# Reading an Interface: An Antibody Fv on Pyrroline-5-Carboxylate Reductase

## The target and its site

What are we looking at? The target is pyrroline-5-carboxylate reductase from Rhodobacterales, an enzyme that makes proline; the sequence here may be only one domain of it.

Target sequence: MTLVADDLAQQALEIWEVTRDDDIFDQVTKIIGTSSQTLEEAFKTAVRVRRAEKRAREMLAEEKAKLGKG

The site is mostly helical, with a short loop at R20 and D21. Three kinds of surface lie side by side. There is an acidic stretch (D21, D22, D23, D26, with E40 and E41 further along), a basic stretch (K44, R48, R51, R55), and between them some greasy surface from W16, F25 and V47.

The binder is an antibody Fv. H: marks its heavy chain and L: its light chain; residues without a prefix belong to the target. Numbering runs sequentially along each chain, not by an antibody scheme.

Starting binder, VH then VL: VH: EVQLVESGPALVKPTQTLTLTCSFSGFSLSTSGVFVSWIRQPPGKALEWLALIGYDDSKDYITYSSSLKTRLTISKDTSKSQVVLTMTNMDPVDTATYYCARVDFDPILLYSSKDLWGRGTLVTVSS VL: QPVLTQPPSASGTPGQRVTISCSGSSSISVSDDFSWYQQVPGTAPKLLIYGNSQRPSGVPDRFSGSKSATSASLAISGLQSEDEADYYCAAWISRKNAQLVFGGGTKLTVL

Predicted complex (target, then binder):
Amino acid sequence: MTLVADDLAQQALEIWEVTRDDDIFDQVTKIIGTSSQTLEEAFKTAVRVRRAEKRAREMLAEEKAKLGKG
Amino acid sequence: EVQLVESGPALVKPTQTLTLTCSFSGFSLSTSGVFVSWIRQPPGKALEWLALIGYDDSKDYITYSSSLKTRLTISKDTSKSQVVLTMTNMDPVDTATYYCARVDFDPILLYSSKDLWGRGTLVTVSS
Amino acid sequence: QPVLTQPPSASGTPGQRVTISCSGSSSISVSDDFSWYQQVPGTAPKLLIYGNSQRPSGVPDRFSGSKSATSASLAISGLQSEDEADYYCAAWISRKNAQLVFGGGTKLTVL
């Protein structure tokens, strides 16, 4: 369940990075939510986690850059 | 610690423009995924969202309540840790407590978490 | 017609379980997430539930949220006198032009 959800999240985010069309997340949610509420929630969580990781890495990169300028 | 304080006039006459300032500390609006929202509540009535401002995906993000968009302008001054909301053509029905709030928000996912509200400021619109 | 509809009132006695419903209009997508706020009279609202069922730090686990399709429910178990407050559901909607909508609120009375 979790591995499938994370794979779907990775693929949706890869598509979104090219298209910048947010509808991909809604489309995947609707497809999997028809038969599995558990998979739907796991997918949404995986997308949120991957997005949060990206923001954290961006903040850390900025903090490292400040040390290099100091 | 995170704090937000709303300031502005307590009394506004009909047709005047309201300007409200949210002064905050403990966070920055240059941080990706951190936003300030304005919400109001007329006495004895439901909460009504007004506007959201912040920064994500390397760009500023602003959105307004669709029903009030033509009357609202929101801006930020990151160096002063302030957000300013302007609302034109005030009417007695706009009498409300106005709140600003910090919210973690992802506009791609329409996901919000971990908000913190100011105490609010009452604005009365009367002749 | 309101985007989110709540009953205007609810009641219970101490120790009981109370649920408050929140019905979404066609403007709510099955993929939209719900939040719940508690507002004690004279104070600012406080976030109780986000992401349909998640509790912020400091919110007791006797508050729980759930979602079914475009509707949400807040459950309060072990009802206490300090739970007497107004409760609002909320949701962010519309992908490209994000809008936060609130329900009309439910006044909970603890008998």

Every structure and every verdict on binding here is computed, from how a structure prediction model scores the interface; nothing is measured. Each round tests its replacements on the baseline, the best design so far.

## Heavy-chain loops and the basic stretch

Round 1 makes two replacements in CDR-H3, H:D106E and H:S113L. H:D106 packs against the target's R51 and R55 and forms salt bridges with both, while H:S113 has no steady contact. Does the binder become less sticky toward the target?

Prediction: no, it becomes much stickier, and this variant is the new baseline. H:E106 now packs on the target's R48 and R51 and keeps a salt bridge to R51 alone, and H:L113 packs on R48. H:D56 and H:D57 each lose one salt bridge, so the gain is not a matter of counting charges. A likely reason is the added contact around R48, but the two changes came together and cannot be ranked.

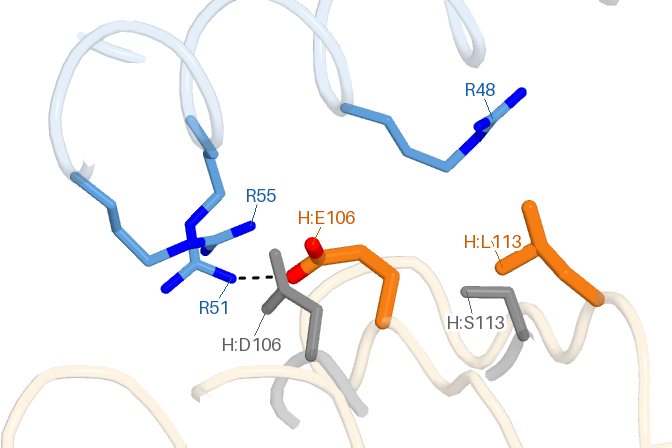
Close-up of H:D106E and H:S113L with the target's R48, R51 and R55; the old side chains are gray, the new ones orange and the target's residues blue. Each close-up shows one of several predicted models, with close polar atoms joined by dashes; the description keeps to bonds found in a majority of the models.

Round 2 pairs H:D56W in CDR-H2 with L:D33Q in CDR-L1. H:D56 holds a salt bridge to the target's R51. L:D33 holds one to K44, though it also sits near the like-charged E40. Would this variant bind less well than the baseline?

Prediction: yes, far less well, so the baseline stays. The model does not settle on a position for either new side chain, so there are no new contacts to read. Both replacements remove a negative charge that faces a basic target residue, which probably hurts, though the round cannot say which loss matters more.

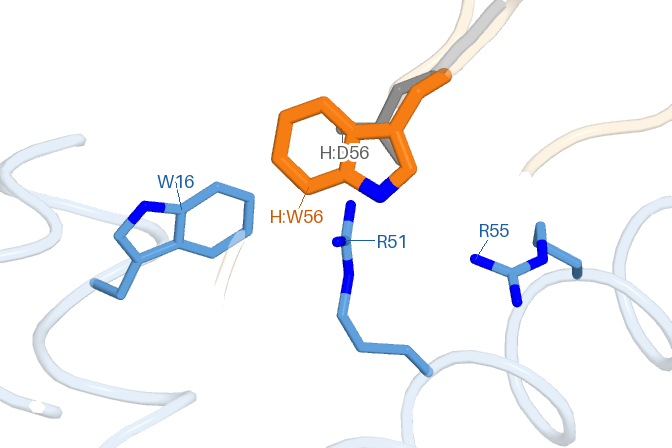
Close-up of H:D56W, laid onto the baseline's pose, with the target's W16, R51 and R55.

Round 3 turns to H:K114F, near the end of CDR-H3. H:K114 has no steady contact with the target. Could replacing it cost the binder some of its grip?

Prediction: yes, the grip loosens, and the baseline is kept. H:F114 touches nothing steadily either. Around it, H:E106 gains a salt bridge to the target's R55, but H:L113 leaves R48, L:V30 leaves K30, and L:S31 loses its hydrogen bond to D26. The effect is presumably indirect, through these neighbours.

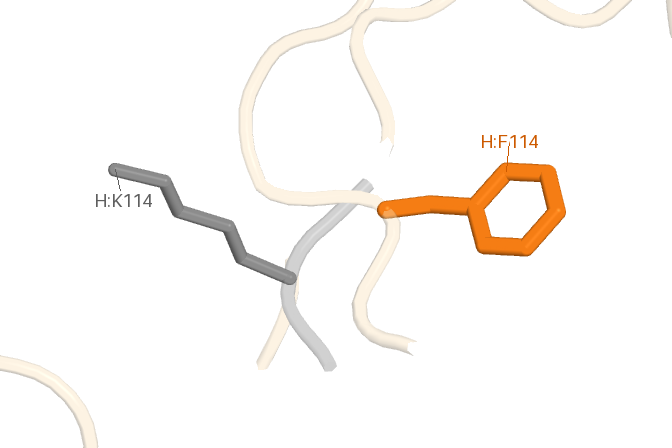
Close-up of H:K114F, with no target residue close enough to be drawn.

Round 4 combines H:V103L and H:L113R, both in CDR-H3. H:V103 makes no steady contact; H:L113 packs on the target's R48. Does the pair weaken binding?

Prediction: it does, by a large margin, and the baseline stands. Neither H:L103 nor H:R113 makes a steady contact. H:D56 and H:D57 pick up extra salt bridges to the target's arginines and K54, while L:V30 lets go of K30 and L:R95 no longer packs on D22. An arginine placed near the target's R48 probably meets repulsion, but H:V103L changed too, so the blame stays shared.

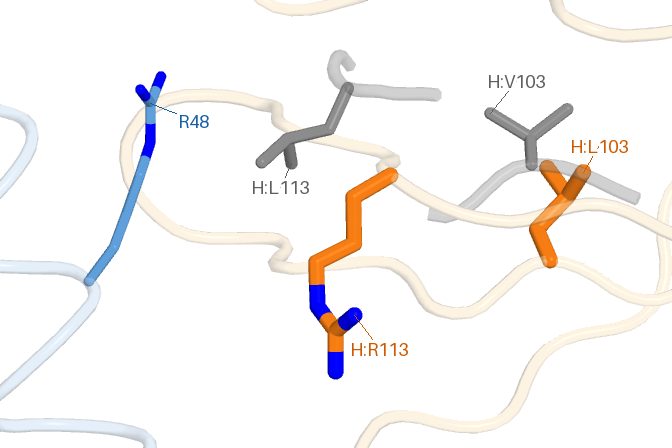
Close-up of H:V103L and H:L113R with the target's R48.

## The light-chain loops and their H3 neighbours

Round 5 moves to CDR-L3 with L:S94G. L:S94 has no steady contact with the target. Which way does the affinity move?

Prediction: nowhere much; it stays about where it was, and the variant is not carried forward. L:G94 makes no contact, and the only listed change is that L:V30 no longer packs on the target's K30. Trimming a small side chain that touches nothing would be expected to matter little.

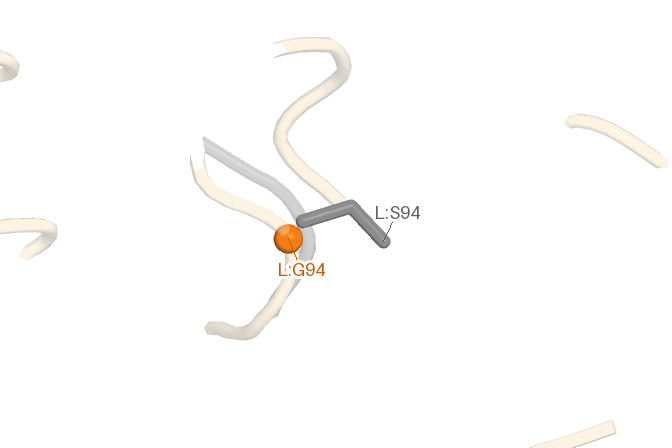
Close-up of L:S94G, with no target residue close enough to be drawn.

Round 6 returns to CDR-H3 with H:L113Y. The leucine packs on the target's R48. How does the tyrosine variant fare against the baseline?

Prediction: much worse, so the baseline remains. This one is a puzzle. H:Y113 still packs on R48, and both H:D56 and H:E106 gain salt bridges to the target's R55. The contacts do not explain the drop.

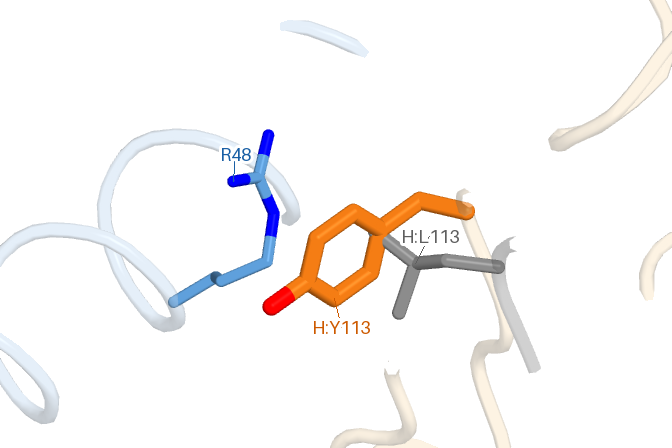
Close-up of H:L113Y with the target's R48.

Round 7 changes two H3 leucines, H:L109V and H:L113H. H:L109 packs on the target's F25, K44, V47 and R48; H:L113 packs on R48. Is the binder now less sticky?

Prediction: yes, far less, and the baseline holds. H:V109 keeps F25, K44 and V47 but loses R48, while H:H113 still reaches R48. On the light chain, L:N52 gains a hydrogen bond to the target's E41 and L:K67 packs on Q37, but L:V30 loses K30. Valine is shorter than leucine and may fill the greasy patch less well; histidine's share is unknown.

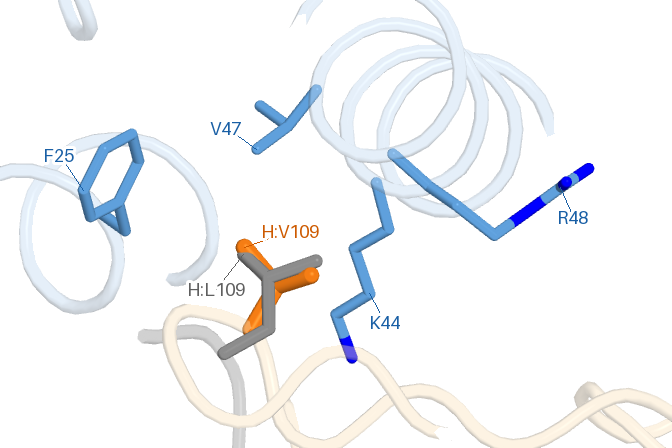
Close-up of H:L109V with the target's F25, K44, V47 and R48.

Round 8 tries L:S31Y in CDR-L1. The serine hydrogen-bonds to the target's D26, packs on T29 and K30, and its backbone hydrogen-bonds to K44. Would tyrosine there bind less well than the baseline?

Prediction: yes, far less well; the baseline is unchanged. The model finds no dependable placement for L:Y31, so its contacts cannot be read. A large ring probably fits poorly where a small residue already sits close to the target.

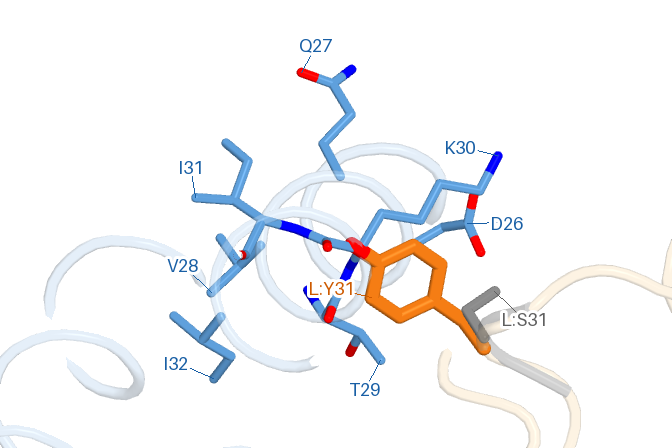
Close-up of L:S31Y, laid onto the baseline's pose, with target residues D26 to I32.

Round 9 joins H:D56V to L:S31L. H:D56 bridges to the target's R51, and L:S31 has the same contacts with D26, T29, K30 and K44 as before. Could this cost the binder some grip?

Prediction: yes, a great deal, and the baseline stays. Again neither new side chain is placed with confidence. Valine cannot supply the negative charge that faces R51, and leucine is bulkier than serine and cannot hydrogen-bond through its side chain. Either loss could contribute; the round does not separate them.

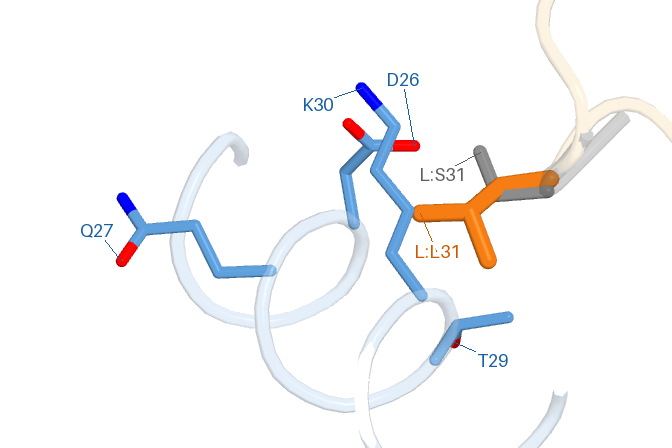
Close-up of L:S31L, laid onto the baseline's pose, with the target's D26, Q27, T29 and K30.

Round 10 makes one replacement, H:L109T. The leucine packs on the target's F25, K44, V47 and R48. Does threonine weaken binding?

Prediction: yes, strongly, so the baseline is kept. H:T109 packs on V47 and R48 and gains a hydrogen bond to R48, but F25 and K44 are lost. The whole pose shifts: H:D57 now lies near the like-charged E17, and H:L113 leaves R48. A smaller, more polar side chain is likely a poor stand-in on this greasy surface.

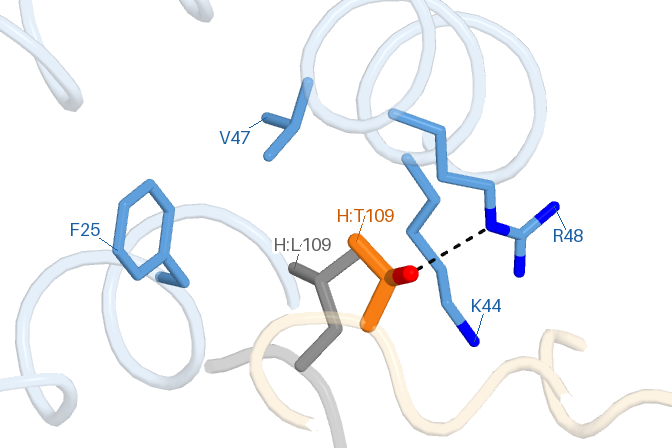
Close-up of H:L109T with the target's F25, K44, V47 and R48.

Round 11 tests L:D33P. The aspartate has a salt bridge to the target's K44 and sits near the like-charged E40. Which direction does the affinity take?

Prediction: downward, plainly, and the baseline stands. L:P33 makes only a glancing contact with K44. Proline carries no charge, so the loss of the salt bridge is the likeliest reason, even though the awkward closeness to E40 goes with it.

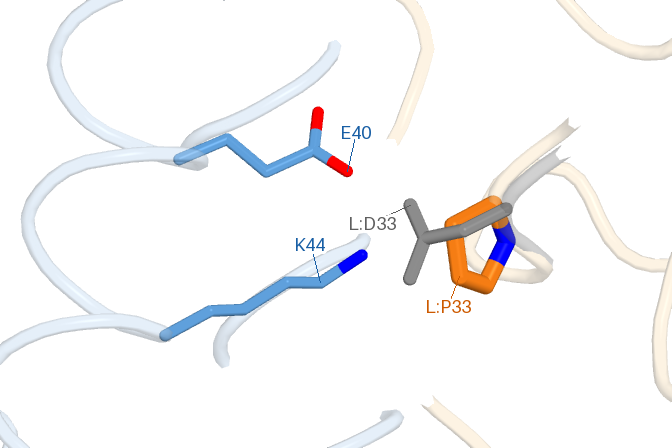
Close-up of L:D33P with the target's E40 and K44.

Round 12 makes L:A98P in CDR-L3. The alanine has no steady contact with the target. How does the variant compare with the baseline?

Prediction: it fares better, and it becomes the new baseline. L:P98 touches nothing steadily itself, but nearby L:R95 now also packs on the target's D23. Proline is more rigid than alanine, so it may steady the loop; the contacts show only a small part of the story.

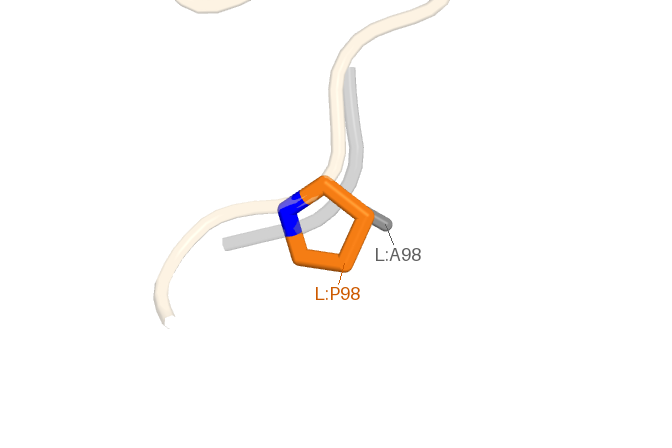
Close-up of L:A98P, with no target residue close enough to be drawn.

## The H3 centre and the surfaces beside it

Round 13 pairs H:I108L with L:N52E in CDR-L2. H:I108 packs on the target's W16, D22, F25, V47 and R51; L:N52 has no steady contact. Is the result less sticky?

Prediction: yes, much less, and the baseline stays. H:L108 keeps W16, F25 and R51 but loses D22 and V47. L:E52 packs on and hydrogen-bonds to the target's Q37, yet it lies close to the acidic E40 and E41. L:S31 also loses D26 and T29. Repulsion between like charges is a plausible cause, but the isoleucine changed as well.

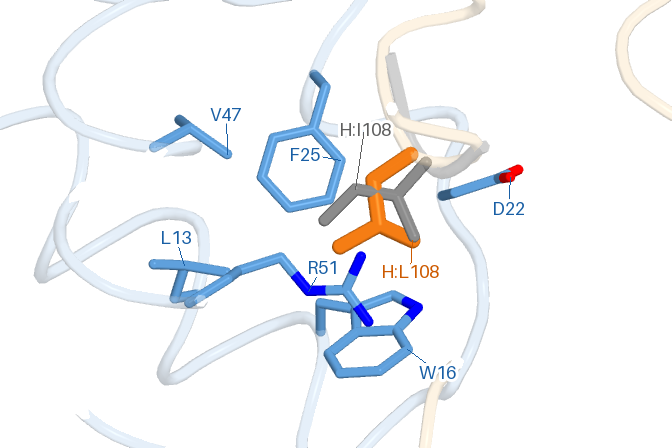
Close-up of H:I108L with the target's L13, W16, D22, F25, V47 and R51.

Round 14 combines H:S32D in CDR-H1 with H:D57W in CDR-H2. H:S32 packs on the target's R55, and H:D57 has a salt bridge to R20. Would the variant bind less well?

Prediction: yes, far less well, so the baseline remains. H:D32 still packs on R55, and H:W57 spreads over R51, K54 and R55. Tryptophan has more contacts than the aspartate but no charge to pair with R20, which may be part of the cost. The two replacements are not separated.

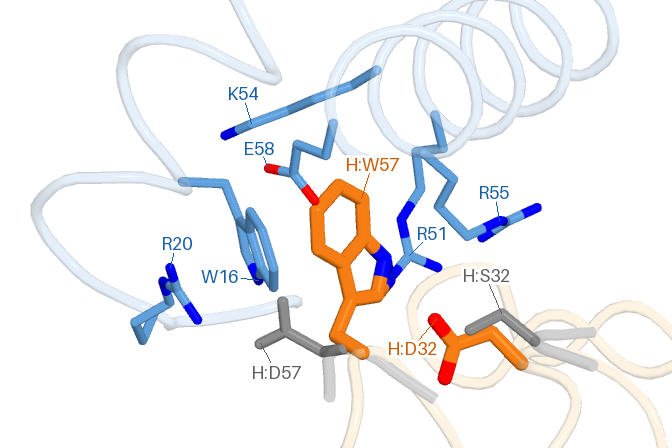
Close-up of H:S32D and H:D57W with the target's W16, R20, R51, K54, R55 and E58.

Round 15 pairs H:L109M with L:S29N. H:L109 packs on the target's F25, K44, V47 and R48, while L:S29 just grazes D26 and K30. Does the grip suffer?

Prediction: yes, it loosens greatly, and the baseline is kept. H:M109 keeps F25, K44 and V47 but not R48, and L:N29 has no steady contact. New salt bridges form from H:D57 and H:E106, while packing by H:E106, H:I108 and H:Y111 thins out. Lost packing may outweigh the added charge pairs, though neither replacement can be blamed alone.

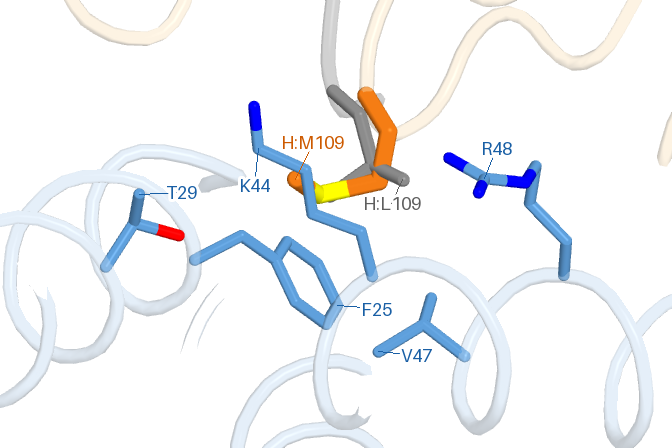
Close-up of H:L109M with the target's F25, T29, K44, V47 and R48.

Round 16 is H:I108S alone. The isoleucine packs on the target's W16, D22, F25, V47 and R51. Does serine weaken binding?

Prediction: it does, severely, and the baseline holds. H:S108 packs only on D22 and F25 and gains a hydrogen bond to R51; L:R95 no longer packs on D22. Serine is small and polar, so it likely cannot replace the greasy contact with W16 and V47.

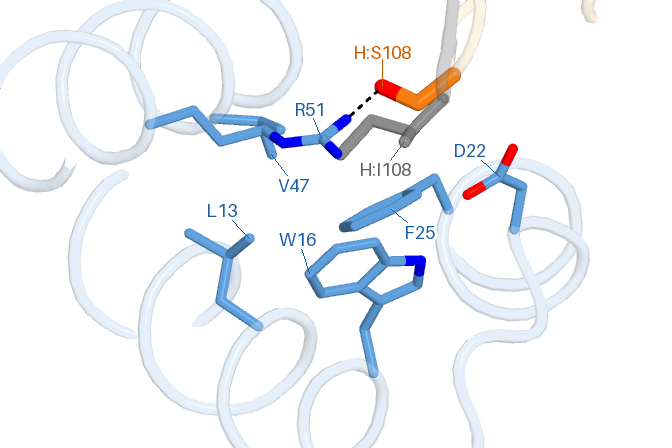
Close-up of H:I108S with the target's L13, W16, D22, F25, V47 and R51.

Round 17 brings H:P107A and H:L109M together. H:P107 only brushes the target's D22 and R51, and H:L109 packs on F25, K44, V47 and R48. Which way does the affinity go?

Prediction: sharply downward; the baseline is unchanged. The model places neither new side chain reliably, so the contacts cannot explain the fall or divide it between the two.

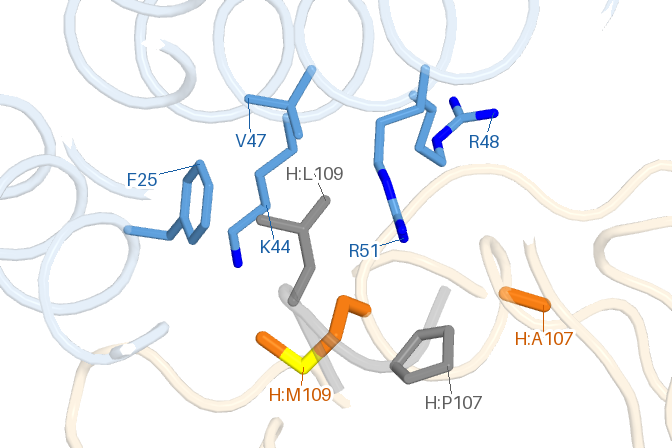
Close-up of H:P107A and H:L109M, laid onto the baseline's pose, with the target's F25, K44, V47, R48 and R51.

Round 18 puts a charge at the same spot with H:L109E. The leucine packs on the target's F25, K44, V47 and R48. How does glutamate compare?

Prediction: it fares far worse, and the baseline stays. No trustworthy position emerges for H:E109. K44 and R48 might seem to invite a negative charge, but burying one against F25 and V47 is probably costly.

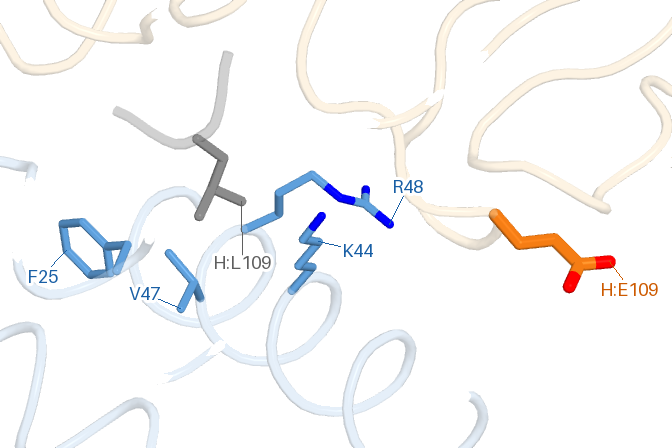
Close-up of H:L109E, laid onto the baseline's pose, with the target's F25, K44, V47 and R48.

## The whole complex and what this target wants

The best design is the one from round 12: the starting binder plus H:D106E, H:S113L and L:A98P. It is predicted to bind far better than the start, with moderate confidence in the interface.

Final binder, VH then VL: VH: EVQLVESGPALVKPTQTLTLTCSFSGFSLSTSGVFVSWIRQPPGKALEWLALIGYDDSKDYITYSSSLKTRLTISKDTSKSQVVLTMTNMDPVDTATYYCARVDFEPILLYSLKDLWGRGTLVTVSS VL: QPVLTQPPSASGTPGQRVTISCSGSSSISVSDDFSWYQQVPGTAPKLLIYGNSQRPSGVPDRFSGSKSATSASLAISGLQSEDEADYYCAAWISRKNPQLVFGGGTKLTVL

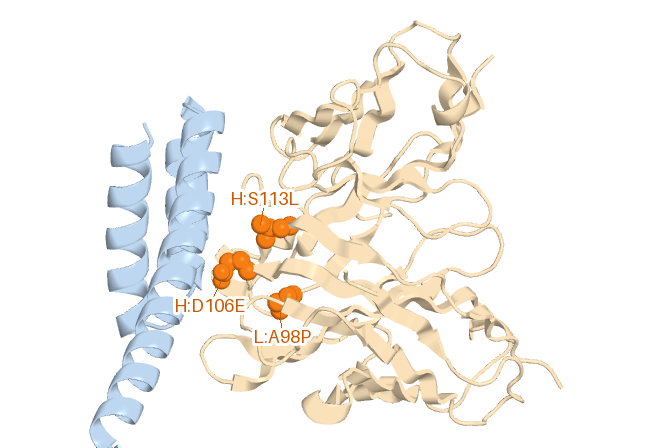
The whole final complex, target pale blue and binder pale orange, with the side chains that differ from the start as orange spheres.

What, then, do the predictions favor? First, a greasy centre in CDR-H3. H:L109 covers the target's F25 and V47, and threonine or glutamate alone there is predicted to cost a great deal; valine and methionine also fail, but only in company. H:I108 reaches W16, F25 and V47. Serine alone does badly there, and leucine does too, alongside another change.

Second, leucine at H:113, beside R48. Tyrosine alone is much worse, for reasons the contacts hide; arginine and histidine fail in paired rounds. Leucine itself arrived together with H:E106, so their shared gain cannot be divided.

Third, acids facing the basic stretch: H:E106 and H:D56 toward R51, H:D57 toward R20, and L:D33 toward K44. Only L:D33 is tested alone, by proline; the evidence for H:D56 and H:D57 comes from paired replacements.

Fourth, a small polar residue at L:31, near D26, T29 and K30, where tyrosine alone is predicted to do badly. Basic residues suit the acidic side: L:R95 pairs with D22, L:K96 with D21 and L:K67 with E40, though none of these was varied.

What is best avoided? Polar or charged side chains against the greasy centre, bulk at L:31, and, more tentatively, new acids near E40 and E41. Positions that do not touch the target still deserve care: L:S94G changes little, H:K114F hurts, and L:A98P helps.